# Editing a nanobody against a DPANN OB domain-containing protein

The target is an OB domain-containing protein from the DPANN group.

Target sequence: MEEDVGEKQKMIRRAPAVSVRVKDIKENFGRVSFTGTIITKNPEISSIIVDDEAAKILVLINDEASFSALKEGQYVRTFGKVMGTGDEIEIIADFVQDFSKIDRELYKKVFY

Starting nanobody, numbered sequentially along the chain: EVQLVESGGGLVQAGGSLRLSCVASGITSSTSAMAWYRQPPGNERDWVATILTLPAKYADSVKGRFTVSRDNAKNTLYLQMNSLEPEDTATYYCWDLMALIWGQGTLVTVSS

In silico complex, binder last:
């Protein structure tokens, strides 16, 4: 991964999202990625709730086509920006990736 | 378990104002992701507003007239309703997006 350091000036710029467990997400983490199951879709505000078996978090999805394609029960990887303060945080998704074909047990052993 | 109790409903003349309250209690409740819905007599339940850590979102029919707010010290969600119209007559419910729990509702009647 590369990081945009200082006033560069040229370089590249964007750090990848930090891979985390939902319970560990803090307000100052910037961009994160995490996996979990969609347990609820709320179409009125284009949001989902993602549950990684230890904690739940609300994810806002601004792209309506992407939101419409998601389903309750789907296992996903979410990339997004942490918003809020303290215990009241949400994610504004950059995108949500279908992870239903991944072996969850193997993934947990490798990355968590 | 989370419990939600709405109050503040009543009879009000068109053009008037009313403030509803929703008190949340329970083991894991917070007011970080709460919503108001309403059910007009003989009709389906409609979304009114949602409060998050981001700016609140409102249904088009209430924008500019209704304001949602909260007092986290009291675990209370408020709905300030101004410029009420007879079409606002409904039972108003609060909804906890994270706990997936409805309140019991409070009736608002707006007379002409």
């Amino acid at each position: 991964m590369e990081e945009d350091v200082g006033e560069k000036q040229k370089m590249i710029r964007r750090a990848p999202a930090v891979s985390v467990r939902v319970k560990d997400i803090k307000e100052n983490f910037g961009r994160v990625s995490f996996t979990g199951t969609i347990i609820t879709k709320n179409p009125e505000i284009s949001s989902i709730i993602v549950d990684d078996e230890a904690a739940k978090i609300l994810v806002l999805i601004n792209d309506e086509a992407s939101f419409s394609a998601l389903k309750e029960g789907q296992y996903v990887r979410t990339f997004g920006k942490v918003m809020g303060t303290g215990d009241e945080i949400e994610i504004i998704a950059d995108f949500v990736q279908d992870f239903s074909k991944i072996d969850r047990e193997l993934y947990k052993k490798v990355f968590y | 378990e989370v419990q939600l109790v709405e109050s503040g409903g009543g009879l009000v003349q068109a053009g008037g104002s009313l403030r509803l309250s929703c008190v949340a209690s329970g083991i894991t409740s917070s007011t970080s992701a709460m919503a108001w819905y309403r059910q007009p007599p003989g009709n389906e339940r409609d979304w009114v507003a949602t409060i998050l850590t981001l700016p609140a979102k409102y249904a088009d029919s209430v924008k500019g007239r209704f304001t949602v707010s909260r007092d986290n010290a009291k675990n209370t969600l408020y709905l300030q309703m101004n410029s009420l119209e007879p079409e606002d007559t409904a039972t108003y419910y609060c909804w906890d997006l994270m706990a997936l729990i409805w309140g019991q509702g409070t009736l608002v009647t707006v007379s002409s």

All structures and binding outcomes here are computed predictions, untested by experiment.

## Mutant 1

Does T53->A strengthen the binder's predicted hold on the target?

Yes, it strengthens predicted binding and becomes the incumbent. This CDR2 position gives up a side-chain hydrogen bond to target E90 and contact with G84, but keeps its backbone bond to E90 and still rests against E88. The backbone bond seems to matter more than threonine's hydroxyl.

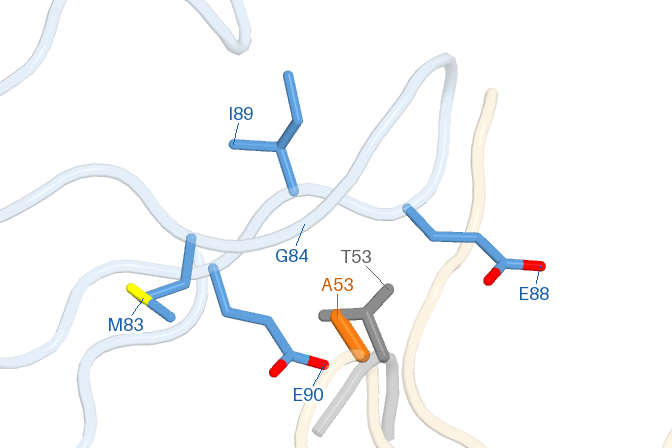
T53->A near target G84, E88 and E90, with the old side chain gray, the new one orange and target residues blue. In every panel, a dashed line is a polar contact in that particular model; the text counts only contacts that most of the models share.

## Mutant 2

Would the binder fare better or worse after T31->L + S32->M?

Far worse, by prediction, so the incumbent stays. In CDR1, T31 grazes target E88 and S32 lies against it, whereas the mutant cannot be placed reliably. Larger, greasy side chains may suit that carboxylate poorly, though neither edit is tested alone.

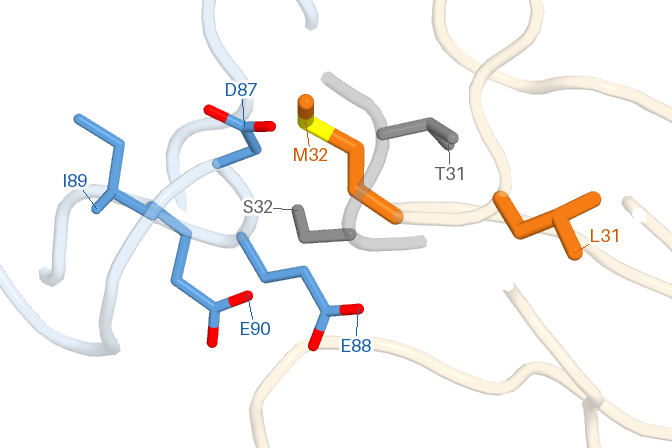
T31->L + S32->M near target D87, E88, I89 and E90.

## Mutant 3

Is modelled binding enhanced by L52->F + L97->V?

No, it is greatly diminished, and both edits are dropped. In the incumbent, CDR2's L52 meets target L60 and E90, while CDR3's L97 meets target L58. The mutant yields no trustworthy complex. Either change of shape could upset this largely hydrophobic fit.

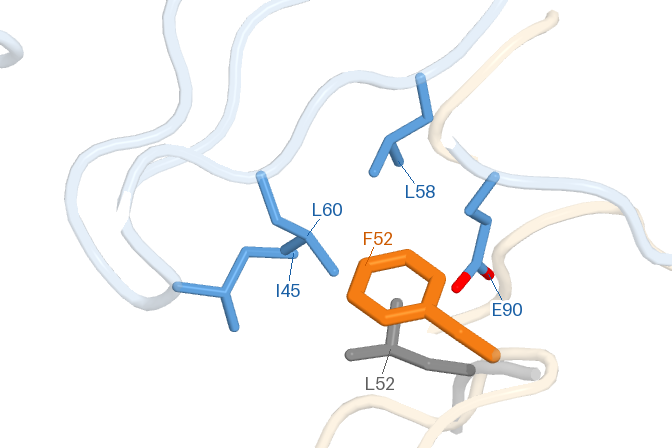
L52->F laid onto the earlier design's pose, near target I45, L58, L60 and E90.

## Mutant 4

Does A33->Q help, hurt or make no difference?

It helps in the prediction and is carried forward. A33 in CDR1 scarcely reaches target L58 and E90. Glutamine lies against L58 and hydrogen-bonds to E90, while binder L54 gains a backbone bond to E90. Added reach and an amide donor plausibly explain the gain.

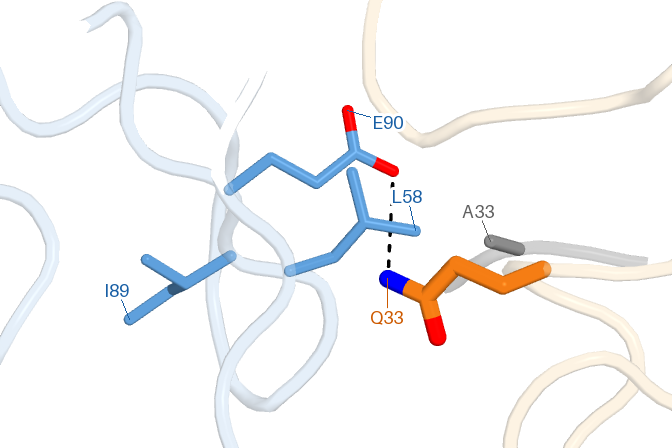
A33->Q near target L58, I89 and E90.

## Mutant 5

Is L100->V expected to tighten the binder's grip?

No, predicted binding gets weaker, and the incumbent stands. L100 in CDR3 just brushes target T40, and valine keeps no consistent contact, probably because it is too short.

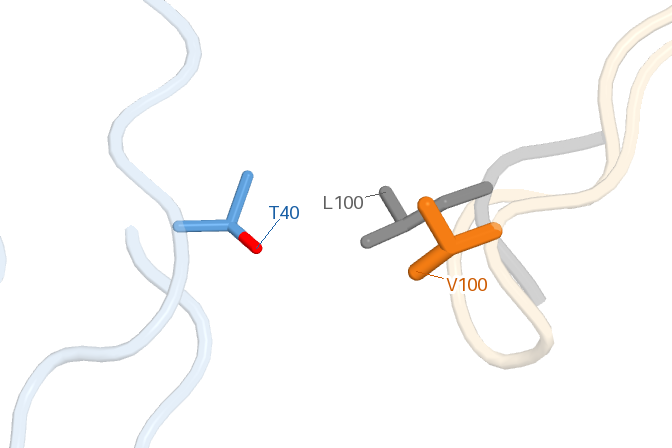
L100->V near target T40.

## Mutant 6

Would computed binding be better or worse after L54->R + M98->Y?

Much worse, so neither edit is kept. CDR2's L54 nestles among target L60, M83 and I92, and CDR3's M98 lies against target I49 and K56, with a backbone bond to K56. The mutant has no dependable binding geometry. A charge in a hydrophobic patch or a bulky ring replacing a flexible chain could each be responsible.

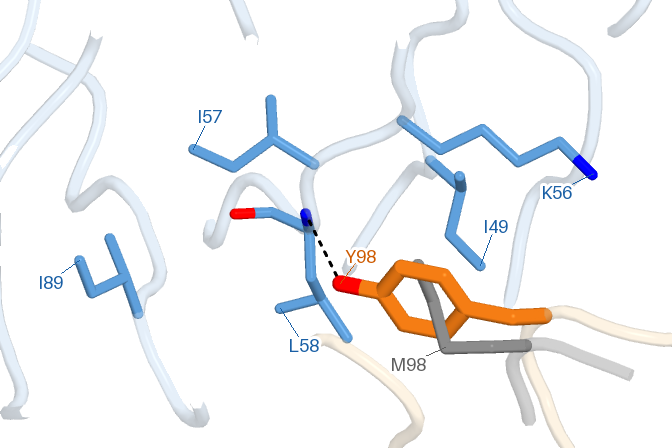
M98->Y near target I49, K56, I57 and L58.

## Mutant 7

Does L54->V + L100->K enhance predicted binding?

Yes, it is enhanced, and this mutant becomes the incumbent. Binder V54 loses target I92 but retains L60, M83 and the backbone bond to E90. Binder K100 turns a glancing touch on target T40 into close contact and a hydrogen bond. Lysine's long, polar-tipped chain is a plausible cause, but the credit belongs to the pair.

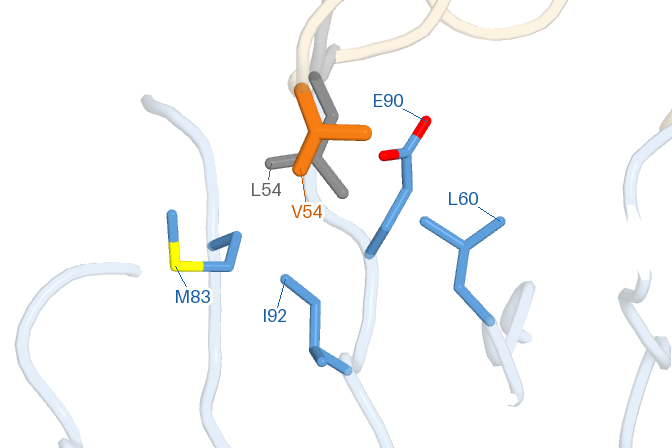
L54->V near target L60, M83, E90 and I92.

## Mutant 8

How does T50->N rate: helpful, harmful or neutral?

Very harmful in the model, so threonine stays. T50 in CDR2 sits against target I45, and with asparagine the binder's placement becomes uncertain. A polar amide probably makes a poorer partner for isoleucine than threonine's methyl group does.

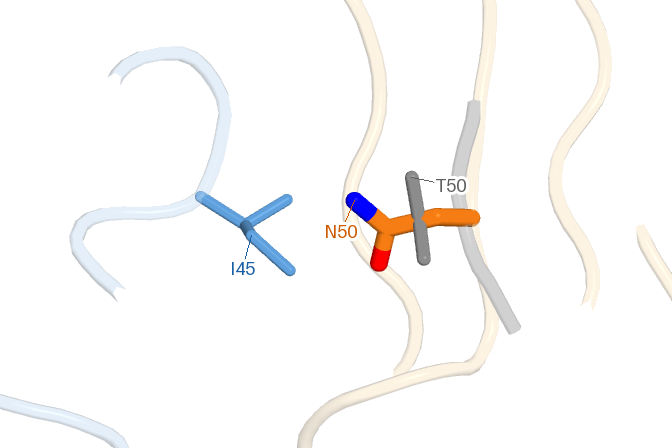
T50->N laid onto the earlier design's pose, near target I45.

## Mutant 9

Does L52->F alone strengthen the modelled hold on the target?

No, predicted binding gets far weaker, and the incumbent remains. Binder L52 contacts target L60 and E90, while phenylalanine leaves no convincing complex. This edit is therefore damaging without the L97->V that accompanies it in mutant 3. The space probably cannot take a rigid ring.

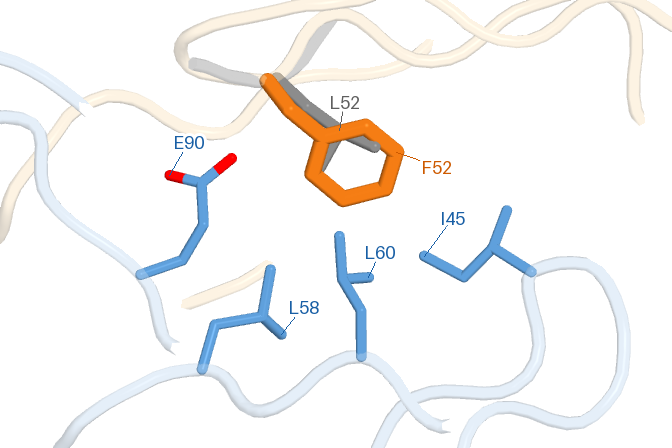
L52->F near target I45, L58, L60 and E90.

## Mutant 10

Should predicted binding be better or worse after L97->V + M98->L?

Far worse, and the pair is discarded. In CDR3, position 97 keeps faint contacts with target I49 and L58 but loses those with N42 and I45. Binder M98 spans target I49, K56 and I57, whereas leucine reaches only I49. Shorter side chains seem to cover this surface less well, though their separate effects are unknown.

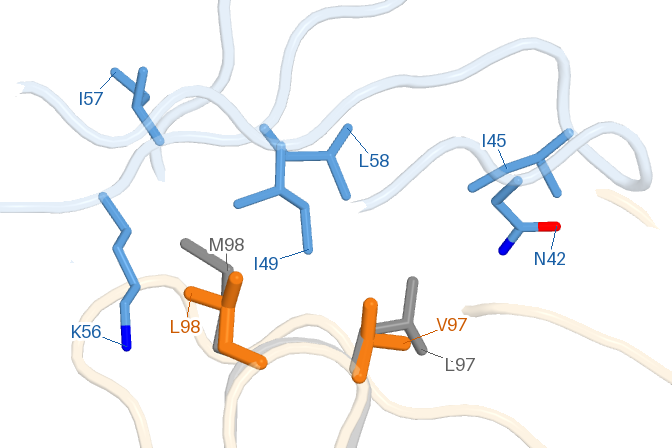
L97->V + M98->L near target N42, I45, I49, K56, I57 and L58.

## Mutant 11

Is computed binding enhanced by Q33->P?

No, it is sharply diminished, so glutamine stays. Binder Q33 lies against target L58 and E90 and hydrogen-bonds to E90 and the I89 backbone. The mutant finds no reliable position on the target. Proline cannot donate those bonds and may also distort CDR1.

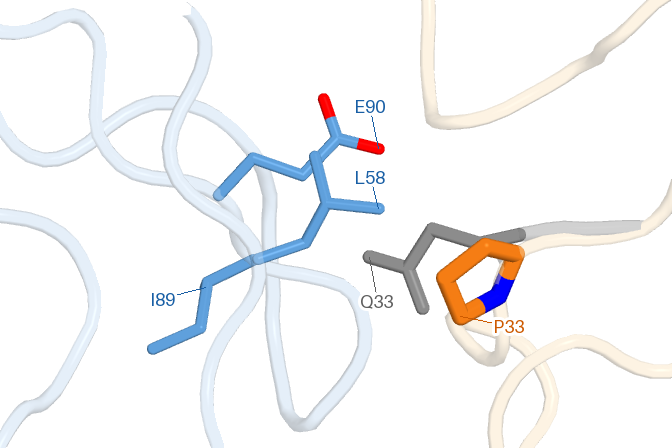
Q33->P laid onto the earlier design's pose, near target L58, I89 and E90.

## Mutant 12

Does P55->G help, hurt or leave things level?

It helps, by prediction, and joins the incumbent. Neither residue at this CDR2 position makes lasting contact with the target, but binder L52 gains contact with target I45. Glycine's flexibility may let the loop settle more favorably, which would be an indirect effect.

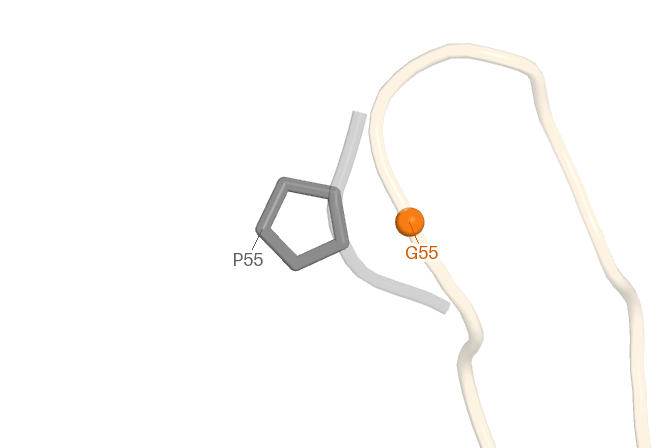
P55->G, with no target residue close enough to be drawn.

## Mutant 13

Is A53->H predicted to strengthen the binder's hold?

No, modelled binding stays roughly where it was, and alanine is retained. Histidine keeps the contact with target E88 and the backbone bond to E90, and adds packing against I89 and E90. Nearby gains and losses may cancel: binder L52 picks up target L58, for example, while binder S32 loses target E88. Since a large residue is tolerated, the gain in mutant 1 is unlikely to reflect size alone.

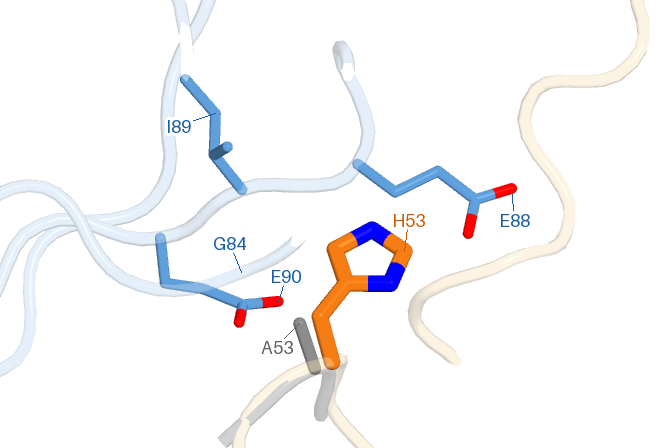
A53->H near target G84, E88, I89 and E90.

## Mutant 14

Would the binder do better or worse with T50->I?

Far worse in the prediction, leaving the incumbent in place. Isoleucine still meets target I45, but its CDR2 neighbours suffer. Binder L52 loses target I45, binder A53 loses target E88, and binder V54 loses its backbone bond to target E90 despite gaining I92. The extra bulk may displace the loop.

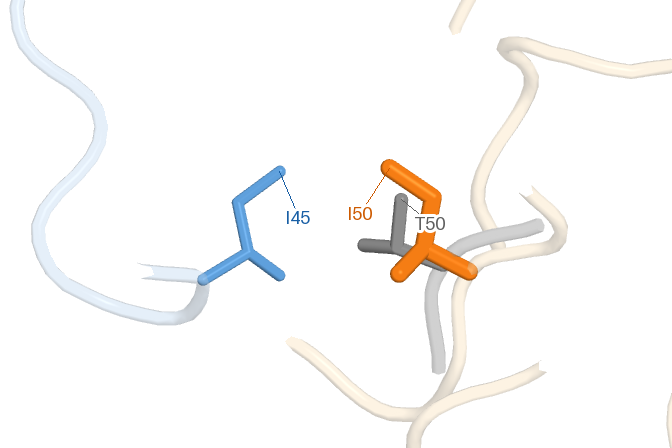
T50->I near target I45.

## Mutant 15

Does S29->F + M98->L enhance modelled binding?

No, it is greatly diminished, and neither edit is adopted. CDR1 position 29 makes no sustained target contact before or after. Binder L98 again keeps target I49 but loses K56 and I57, and losses elsewhere include binder Q33's hydrogen bond to target E90. The echo of mutant 10 casts suspicion on M98->L, although it is never isolated.

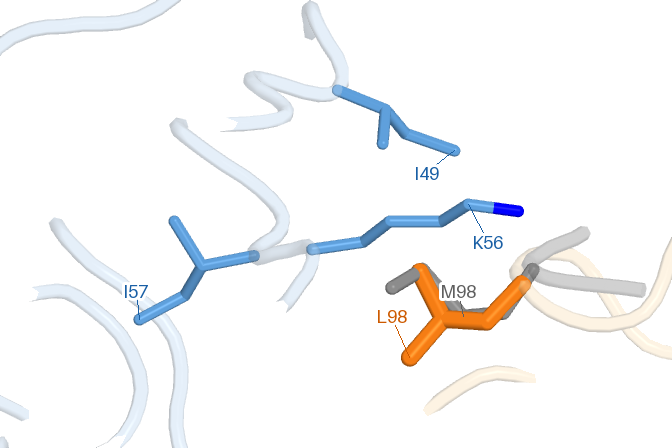
M98->L near target I49, K56 and I57.

## Mutant 16

Is Q33->K helpful, harmful or neutral?

About neutral, by prediction, so glutamine remains. Lysine replaces the hydrogen bond to target E90 with a salt bridge, touches L58 and bonds to the I89 backbone. Meanwhile binder L52 gains target L58 and binder V54 loses target L60. A long hydrogen-bond donor appears sufficient here, with no clear benefit from charge.

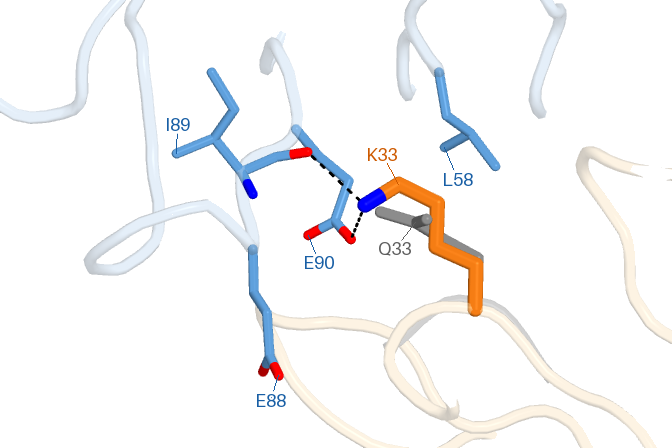
Q33->K near target L58, E88, I89 and E90.

## What the predictions favor

The best design is mutant 12, which carries A33->Q + T53->A + L54->V + P55->G + L100->K. It is predicted to bind far better than the start, with a confidently modelled interface.

Final sequence: EVQLVESGGGLVQAGGSLRLSCVASGITSSTSQMAWYRQPPGNERDWVATILAVGAKYADSVKGRFTVSRDNAKNTLYLQMNSLEPEDTATYYCWDLMAKIWGQGTLVTVSS

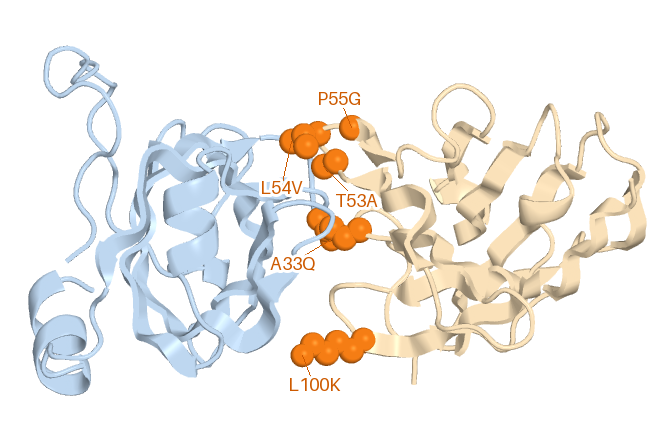
The whole final complex, with the target pale blue, the binder pale orange and side chains that differ from the start as orange spheres.

Around target E88 and E90, the predictions favor polar partners. E90 takes backbone bonds from binder positions 53 and 54, plus a long donor, glutamine or lysine, at 33. Alanine outperforms threonine at 53, and histidine does about as well as alanine. Target E88 meets binder S32, a salt bridge from framework R70 and a hydrogen bond from framework N72.

Across target I45, L60 and M83, they favor modestly sized side chains: binder T50, L52 and V54, followed by a flexible G55. Binder W47 and K57 also cover I45, though they, like R70 and N72, are never varied.

In CDR3, reach appears to count. Binder M98 stretches across target I49, K56 and I57, and binder K100 hydrogen-bonds to target T40 and the I39 backbone.

The binder edits to avoid are proline at 33, asparagine or isoleucine at 50, phenylalanine at 52 and, less severely, valine at 100. Larger hydrophobic residues at 29, 31 and 32, arginine at 54, valine at 97, and leucine or tyrosine at 98 appear only in pairs that fare badly, so their individual costs remain uncertain.